# Nanobody variants against a Cro/C1-type helix-turn-helix domain protein

Target, a Cro/C1-type helix-turn-helix domain protein: MTGIEAIKQNMTLAELSRRLGITRGAVAQWKAKIPAERVLQIEKVTGIDRSILRPDLFSEEGHSA

Starting nanobody, numbered sequentially along the chain: EVQLAESGGGLVEPGGSLRLSCAASGRLGRRYGMGWGRQAPGKQRELVATISSSGSLDYVDSVKGRFTISRDNAKNTVYLQMNSLKPEDTAVYYCNANWFDSSGTPSSSWGQGTQVTVSS

Predicted starting complex, target first:
């Protein structure tokens, strides 16, 4: 499950864009990869762990996840 | 498998208070986030309060200063203290959890919901 797919289980991307103060188009451009500078804000807003959002940037146990 | 059980909902007059609880049955592990969403009739469910795996808190503007989320990590339980309730807070309140299962796979779940009604 990608970070974007995890977010969509908790809120719409339209709601996410409102919470972040950016456009829906900006969120749509992320496709499969959340920008690194947004990860901690999204973790705060959604409750989804940063290692779920970007496993390539955040890991406490390994890189193979 | 993790199941979420909400409690504490009810009927309350405007200006009143309620405290919601949500207990997780099963193992959430060390890294999990929890939160509360609500869904009023005819509207989409909205996440109103969250506590992240790192302990960071967030609230939607409409509840800031009135609602407080807290967590007892030892019990895998999250609470929502709702003060100064308004009729527009009327909704079914759902508990949410985001965790890693025993295989390390990301998981997300919502509870069955508890009704909160604020009416004179």

All structures here are computed, and the effects on binding are estimates that no experiment has tested.

## D58I

The first template is the starting binder, which the modeling cannot place reliably on the target, so its CDR2 residue Asp58 has no known partner. Does it bind better with D58I?

Prediction: No, worse. The mutation trades a negative charge for a branched hydrocarbon, but the placement stays uncertain and no contact explains the loss.

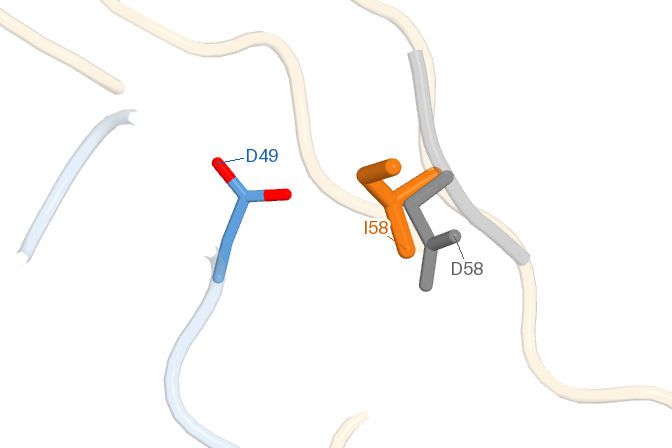
D58I near target Asp49, with the old binder overlaid on the new pose; close-ups show old side chains in gray, new ones in orange and target residues in blue. Dashes in these pictures mark polar contacts in a single prediction; the description keeps to bonds found in a majority of the models.

## T50E, S56Y and P106F

Binder Thr50 and Ser56 in CDR2 and Pro106 in CDR3 have no established contacts. If T50E, S56Y and P106F went in together, would the complex be more or less stable?

Prediction: Less stable. All three side chains grow, yet no clear binding mode emerges, and none can be blamed individually.

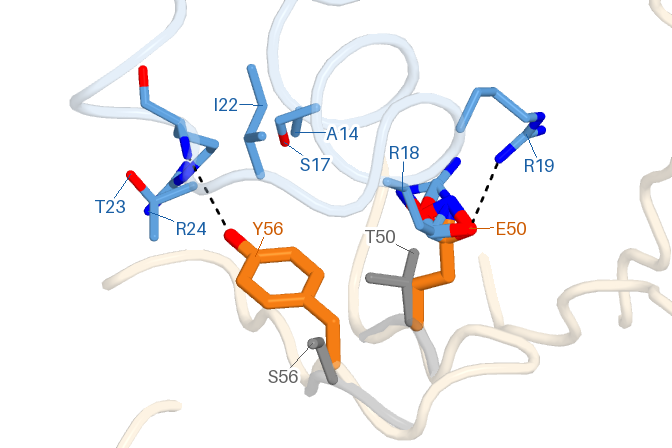
T50E and S56Y near target Arg18, Arg19 and Arg24, with the old binder overlaid on the new pose.

## N98D

N98D turns the amide of binder Asn98, a CDR3 residue with no defined partner, into a carboxylate. Which binds more tightly, the variant or the template?

Prediction: The template does. Asp keeps the shape of Asn but adds charge and loses a hydrogen-bond donor. With the pose unresolved, the cause remains open.

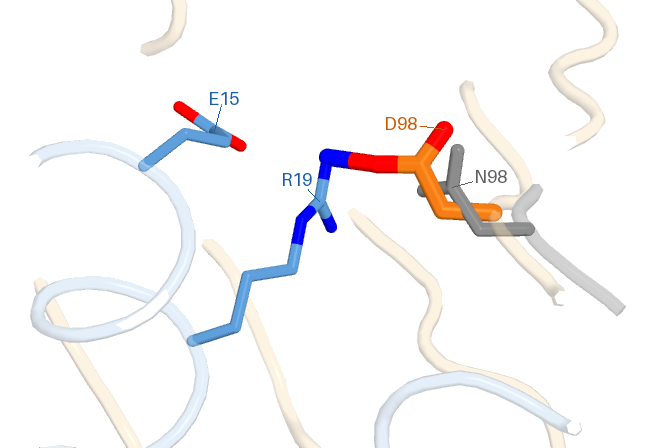
N98D near target Glu15 and Arg19, with the old binder overlaid on the new pose.

## S107K

Ser107, also in the binder's CDR3, has no contact that can be assigned. Does the binder bind better with S107K?

Prediction: No, about the same. The long, positive side chain does not settle the binder into place, and the template stays.

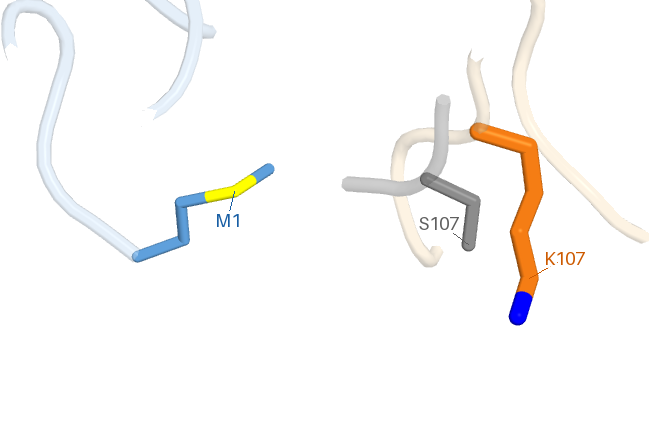
S107K with target Met1.

## S107A

S107A instead removes the hydroxyl from that same unplaced serine. Would the complex be more or less stable?

Prediction: About equally stable. Ala107 makes no lasting target contact. Since Lys is also neutral in effect, this position probably contributes little here, and Ser is retained.

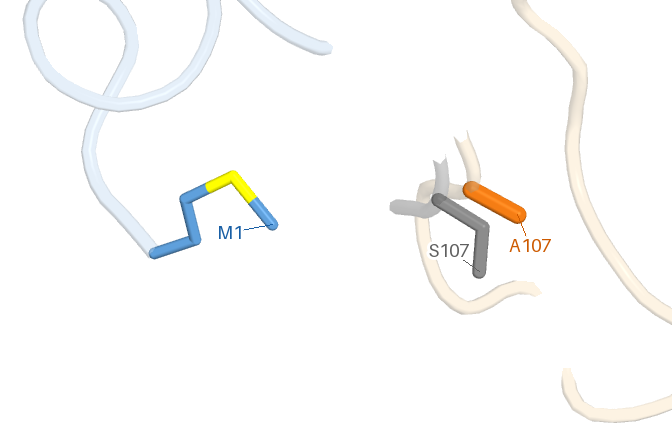
S107A with target Met1.

## N98M

N98M gives binder Asn98, still without a known partner, a longer, nonpolar side chain. Which binds more tightly, the variant or the template?

Prediction: The template does. There is again no dependable pose to interpret, though losses with both Asp and Met suggest that the amide matters.

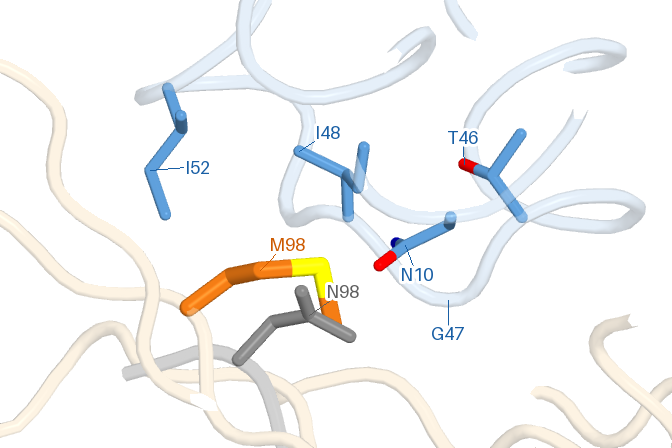
N98M with target Asn10, Thr46, Gly47, Ile48 and Ile52.

## F100W

Binder Phe100 lies in CDR3, with its contacts undetermined. Does the binder bind better with F100W?

Prediction: Yes, better. The model now adopts a defined pose, in which Trp100 hydrogen-bonds to target Ser51 and rests against Ser51, Ile52 and Glu60. Its broad ring and NH donor plausibly suit this partly polar, partly greasy surface. This variant becomes the template.

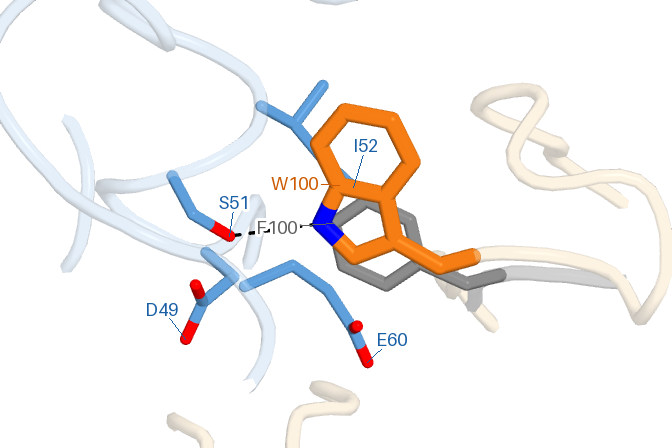
F100W with target Asp49, Ser51, Ile52 and Glu60.

## S108D

In the new template, CDR3 residue Ser108 hydrogen-bonds to target Asn10. If S108D went in, would the complex be more or less stable?

Prediction: Much less stable. The binder no longer has a well-defined position. A larger, charged group may be hard to accommodate against the target helix carrying Asn10.

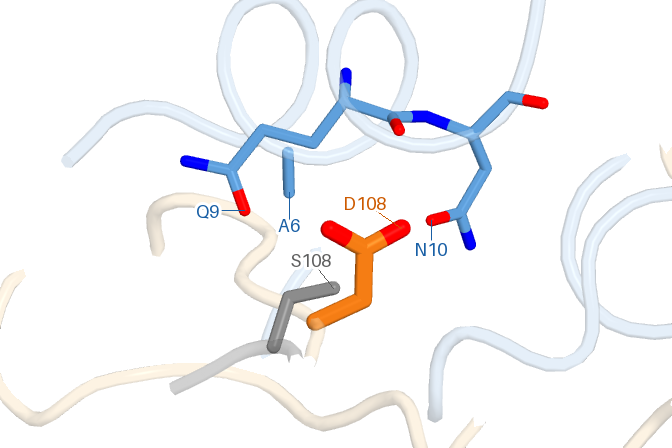
S108D near target Ala6, Gln9 and Asn10, with the variant overlaid on the earlier pose.

## N96D

Binder Asn96, at the base of CDR3, also hydrogen-bonds to target Asn10. Which binds more tightly, the N96D variant or the template?

Prediction: The template, by a wide margin. The variant's placement becomes unreliable. Asp cannot donate a side-chain hydrogen bond, and its charge is probably costly to bury beside Asn10.

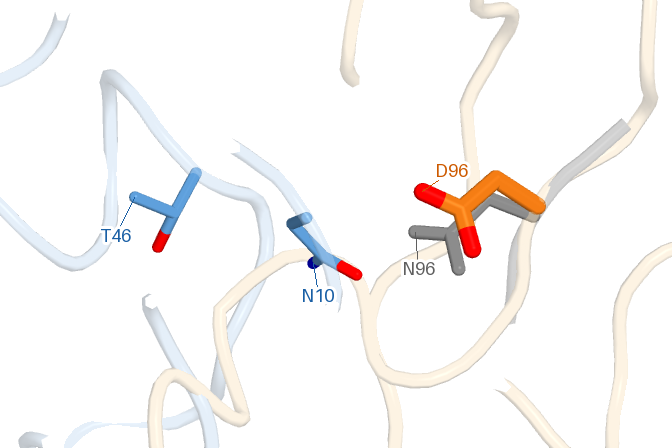
N96D near target Asn10 and Thr46, with the variant overlaid on the earlier pose.

## S52I

The binder's CDR2 residue Ser52 lies against target Glu43. Does the binder bind better with S52I?

Prediction: Yes, better. Binder Ile52 touches target Glu43, Lys44 and Gly47, likely helping by covering more of this helix end, including the nonpolar stems of its charged residues. Binder Ser56 also meets target Lys44, and binder Asn98 bonds to the Gly47 backbone. Binder Thr50 and Ser53 lose contacts with target Thr46 and Asp49, respectively. S52I joins F100W in the template.

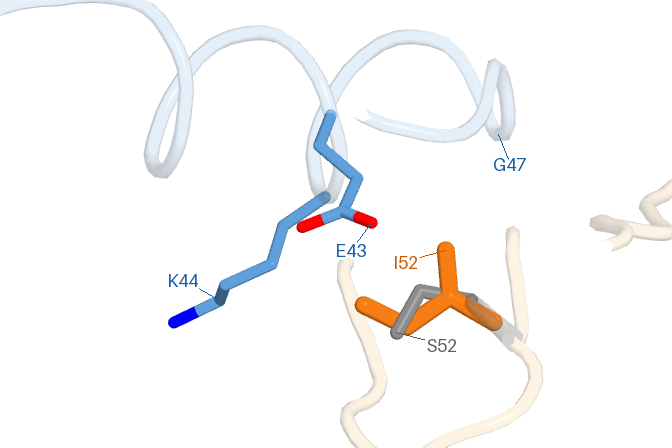
S52I with target Glu43, Lys44 and Gly47.

## W100F

Binder Trp100 now hydrogen-bonds to target Ser51 and touches Ser51, Ile52 and Glu61. If W100F restored the original residue, would the complex be more or less stable?

Prediction: About equally stable. Phe100 loses the hydrogen bond but packs against target Asp49, Ile52 and His63, while binder Arg31 gains a salt bridge to target Glu43. Such rearrangements may compensate, so Trp's earlier advantage seems to depend on context. The template keeps Trp100.

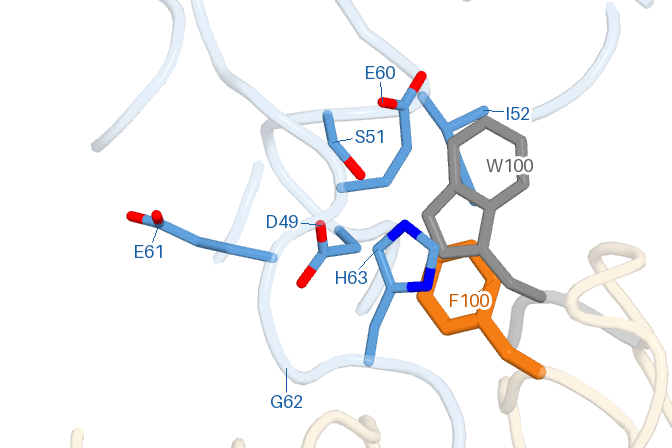
W100F with target Asp49, Ser51, Ile52, Glu61 and His63.

## R31N, T50N and W99S

Binder Arg31, in CDR1, forms a salt bridge with target Asp49, touches Glu60 and sits near the like-charged Arg50. Binder Thr50 bonds to the target's Lys44 backbone and contacts Gly47, while Trp99 only grazes target Ile52. Which binds more tightly, the template or a variant with R31N, T50N and W99S?

Prediction: The template, by far. The variant has no trustworthy pose. Losing the salt bridge, altering the backbone-binding residue or removing a large ring could each contribute, and their effects cannot be separated.

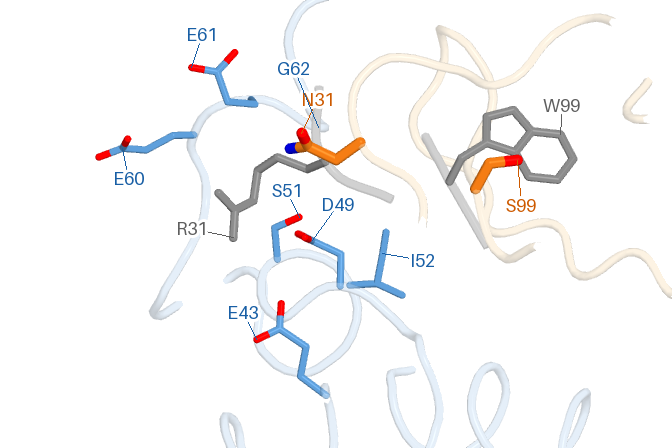
R31N and W99S with target Glu43, Asp49, Ser51, Ile52 and Glu60.

## W100Y

W100Y puts a phenol in place of the binder's indole, which bonds to target Ser51 and lies against Ile52 and Glu61. Does the binder bind better?

Prediction: No, worse. Tyr100 hydrogen-bonds to target Ser51 and the Ile52 backbone, and packs against Asp49 and Ile52. Elsewhere, binder Trp110 loses its bond to the target's Gln9 backbone. Since Phe is tolerated, satisfying the extra hydroxyl may shift the binder unfavorably, though the local contacts alone do not explain the loss.

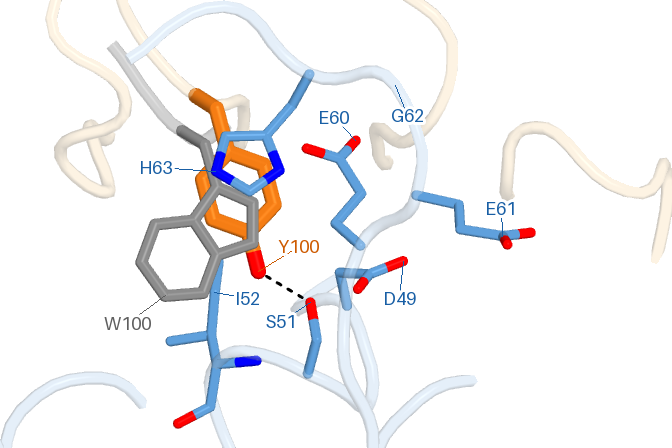
W100Y with target Asp49, Ser51, Ile52, Glu61 and His63.

## T50S

Binder Thr50 hydrogen-bonds to the target's Lys44 backbone and sits against Gly47. If T50S removed its methyl group, would the complex be more or less stable?

Prediction: Less stable. Ser50 only brushes target Lys44, Thr46 and Gly47, and its hydrogen bond is gone. Binder Asp58 switches its salt bridge from target Arg19 to Lys44, while binder Ile52 and Ser56 lose contact with Lys44. The methyl probably fills space and orients the hydroxyl.

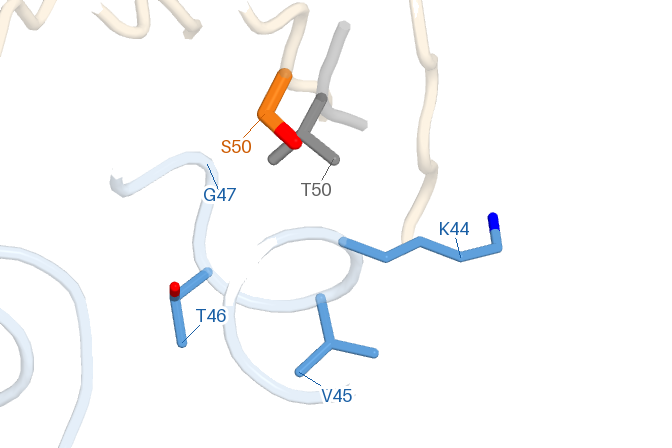
T50S with target Lys44, Val45, Thr46 and Gly47.

## N98L

Binder Asn98 now bonds to the target's Gly47 backbone and packs against Ile48. Which binds more tightly, the N98L variant or the template?

Prediction: The template, by a large margin. With Leu, the pose becomes uncertain. Leu, Met and Asp all lack a side-chain donor, which suggests that this target loop needs a partner for its backbone carbonyls.

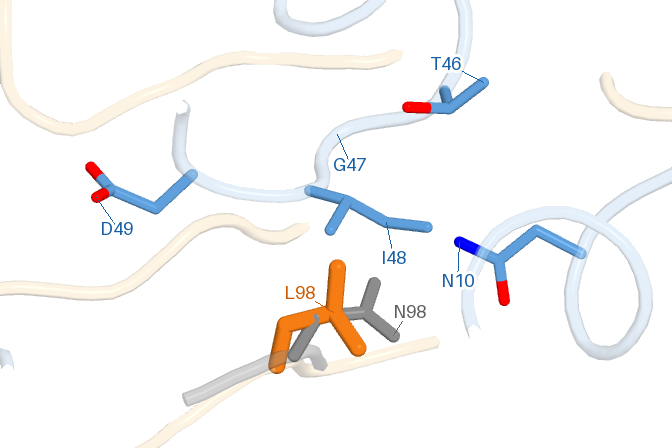
N98L near target Gly47, Ile48 and Asp49, with the variant overlaid on the earlier pose.

## S54E, S107R and S108A

Binder Ser54 in CDR2 and Ser107 in CDR3 have no persistent target contacts, and Ser108 now only skims target Gln9 and Asn10. Does the binder bind better with S54E, S107R and S108A?

Prediction: Yes, better. Glu54 forms a salt bridge with target Arg50, despite lying near the negative Glu43. Arg107 lightly touches target Met1 and Ile52, and Ala108 packs against Met1. Binder Arg31 gains a salt bridge to target Glu43, and Asn98 a bond to the Asp49 backbone, while binder Ile52 loses contact with target Lys44 and Gly47. Better charge pairing is a plausible reason, but no single mutation can take the credit. All three are kept.

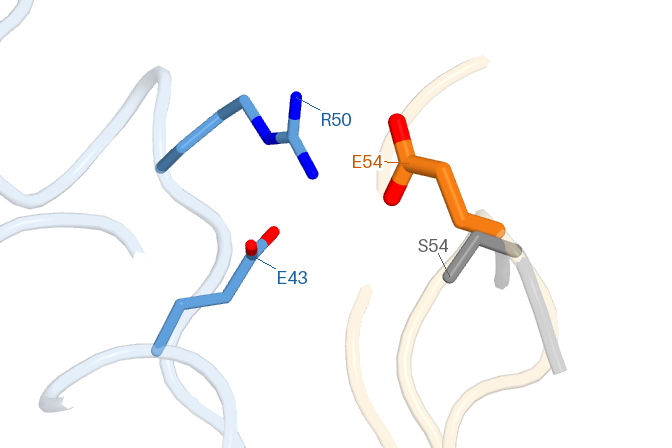
S54E with target Glu43 and Arg50.

## What this target wants from a binder

The best design carries S52I, S54E, F100W, S107R and S108A. It is predicted to bind far better than the start, with moderate confidence in the modeled interface.

Final sequence: EVQLAESGGGLVEPGGSLRLSCAASGRLGRRYGMGWGRQAPGKQRELVATIISEGSLDYVDSVKGRFTISRDNAKNTVYLQMNSLKPEDTAVYYCNANWWDSSGTPRASWGQGTQVTVSS

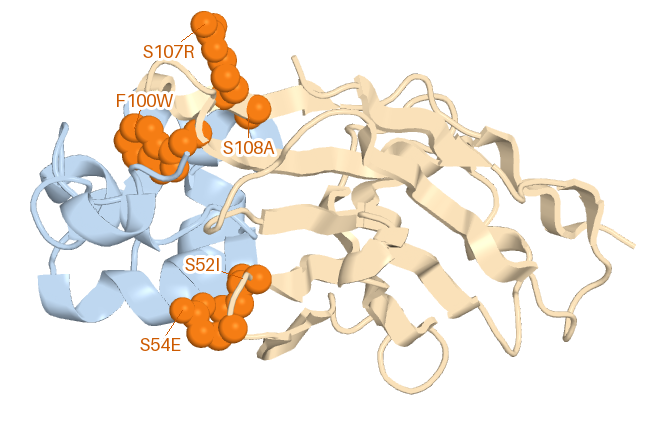
The final complex, with the target in pale blue, the binder in pale orange and side chains that differ from the start as orange spheres.

The predictions favor neutral hydrogen-bonding side chains at the center of the interface. Binder Asn96 meets target Asn10, Asn98 meets the backbone of Gly47 and Asp49, and Thr50 meets the backbone of Lys44. They also favor nonpolar bulk at binder position 52, beside target Glu43, and Trp at position 100, against target Ser51, Ile52 and Pro55. Phe does about as well there once S52I is present.

Complementary charges surround these contacts in the model: binder Arg31 pairs with target Glu43 and Asp49, Glu54 with Arg50, and Asp58 with Arg19. In the framework, binder Leu47 covers target Met11 and Thr46, and Trp110 engages Gln9 and Asn10. Binder Pro106 and the small Ala108 lie against target Met1, while position 107 appears permissive.

The predictions argue against Asp at binder positions 96 and 108, near target Asn10, and against replacing Asn98 with Asp, Met or Leu. They also disfavor Ser at 50, Tyr at 100 and, in the starting design, Ile at 58.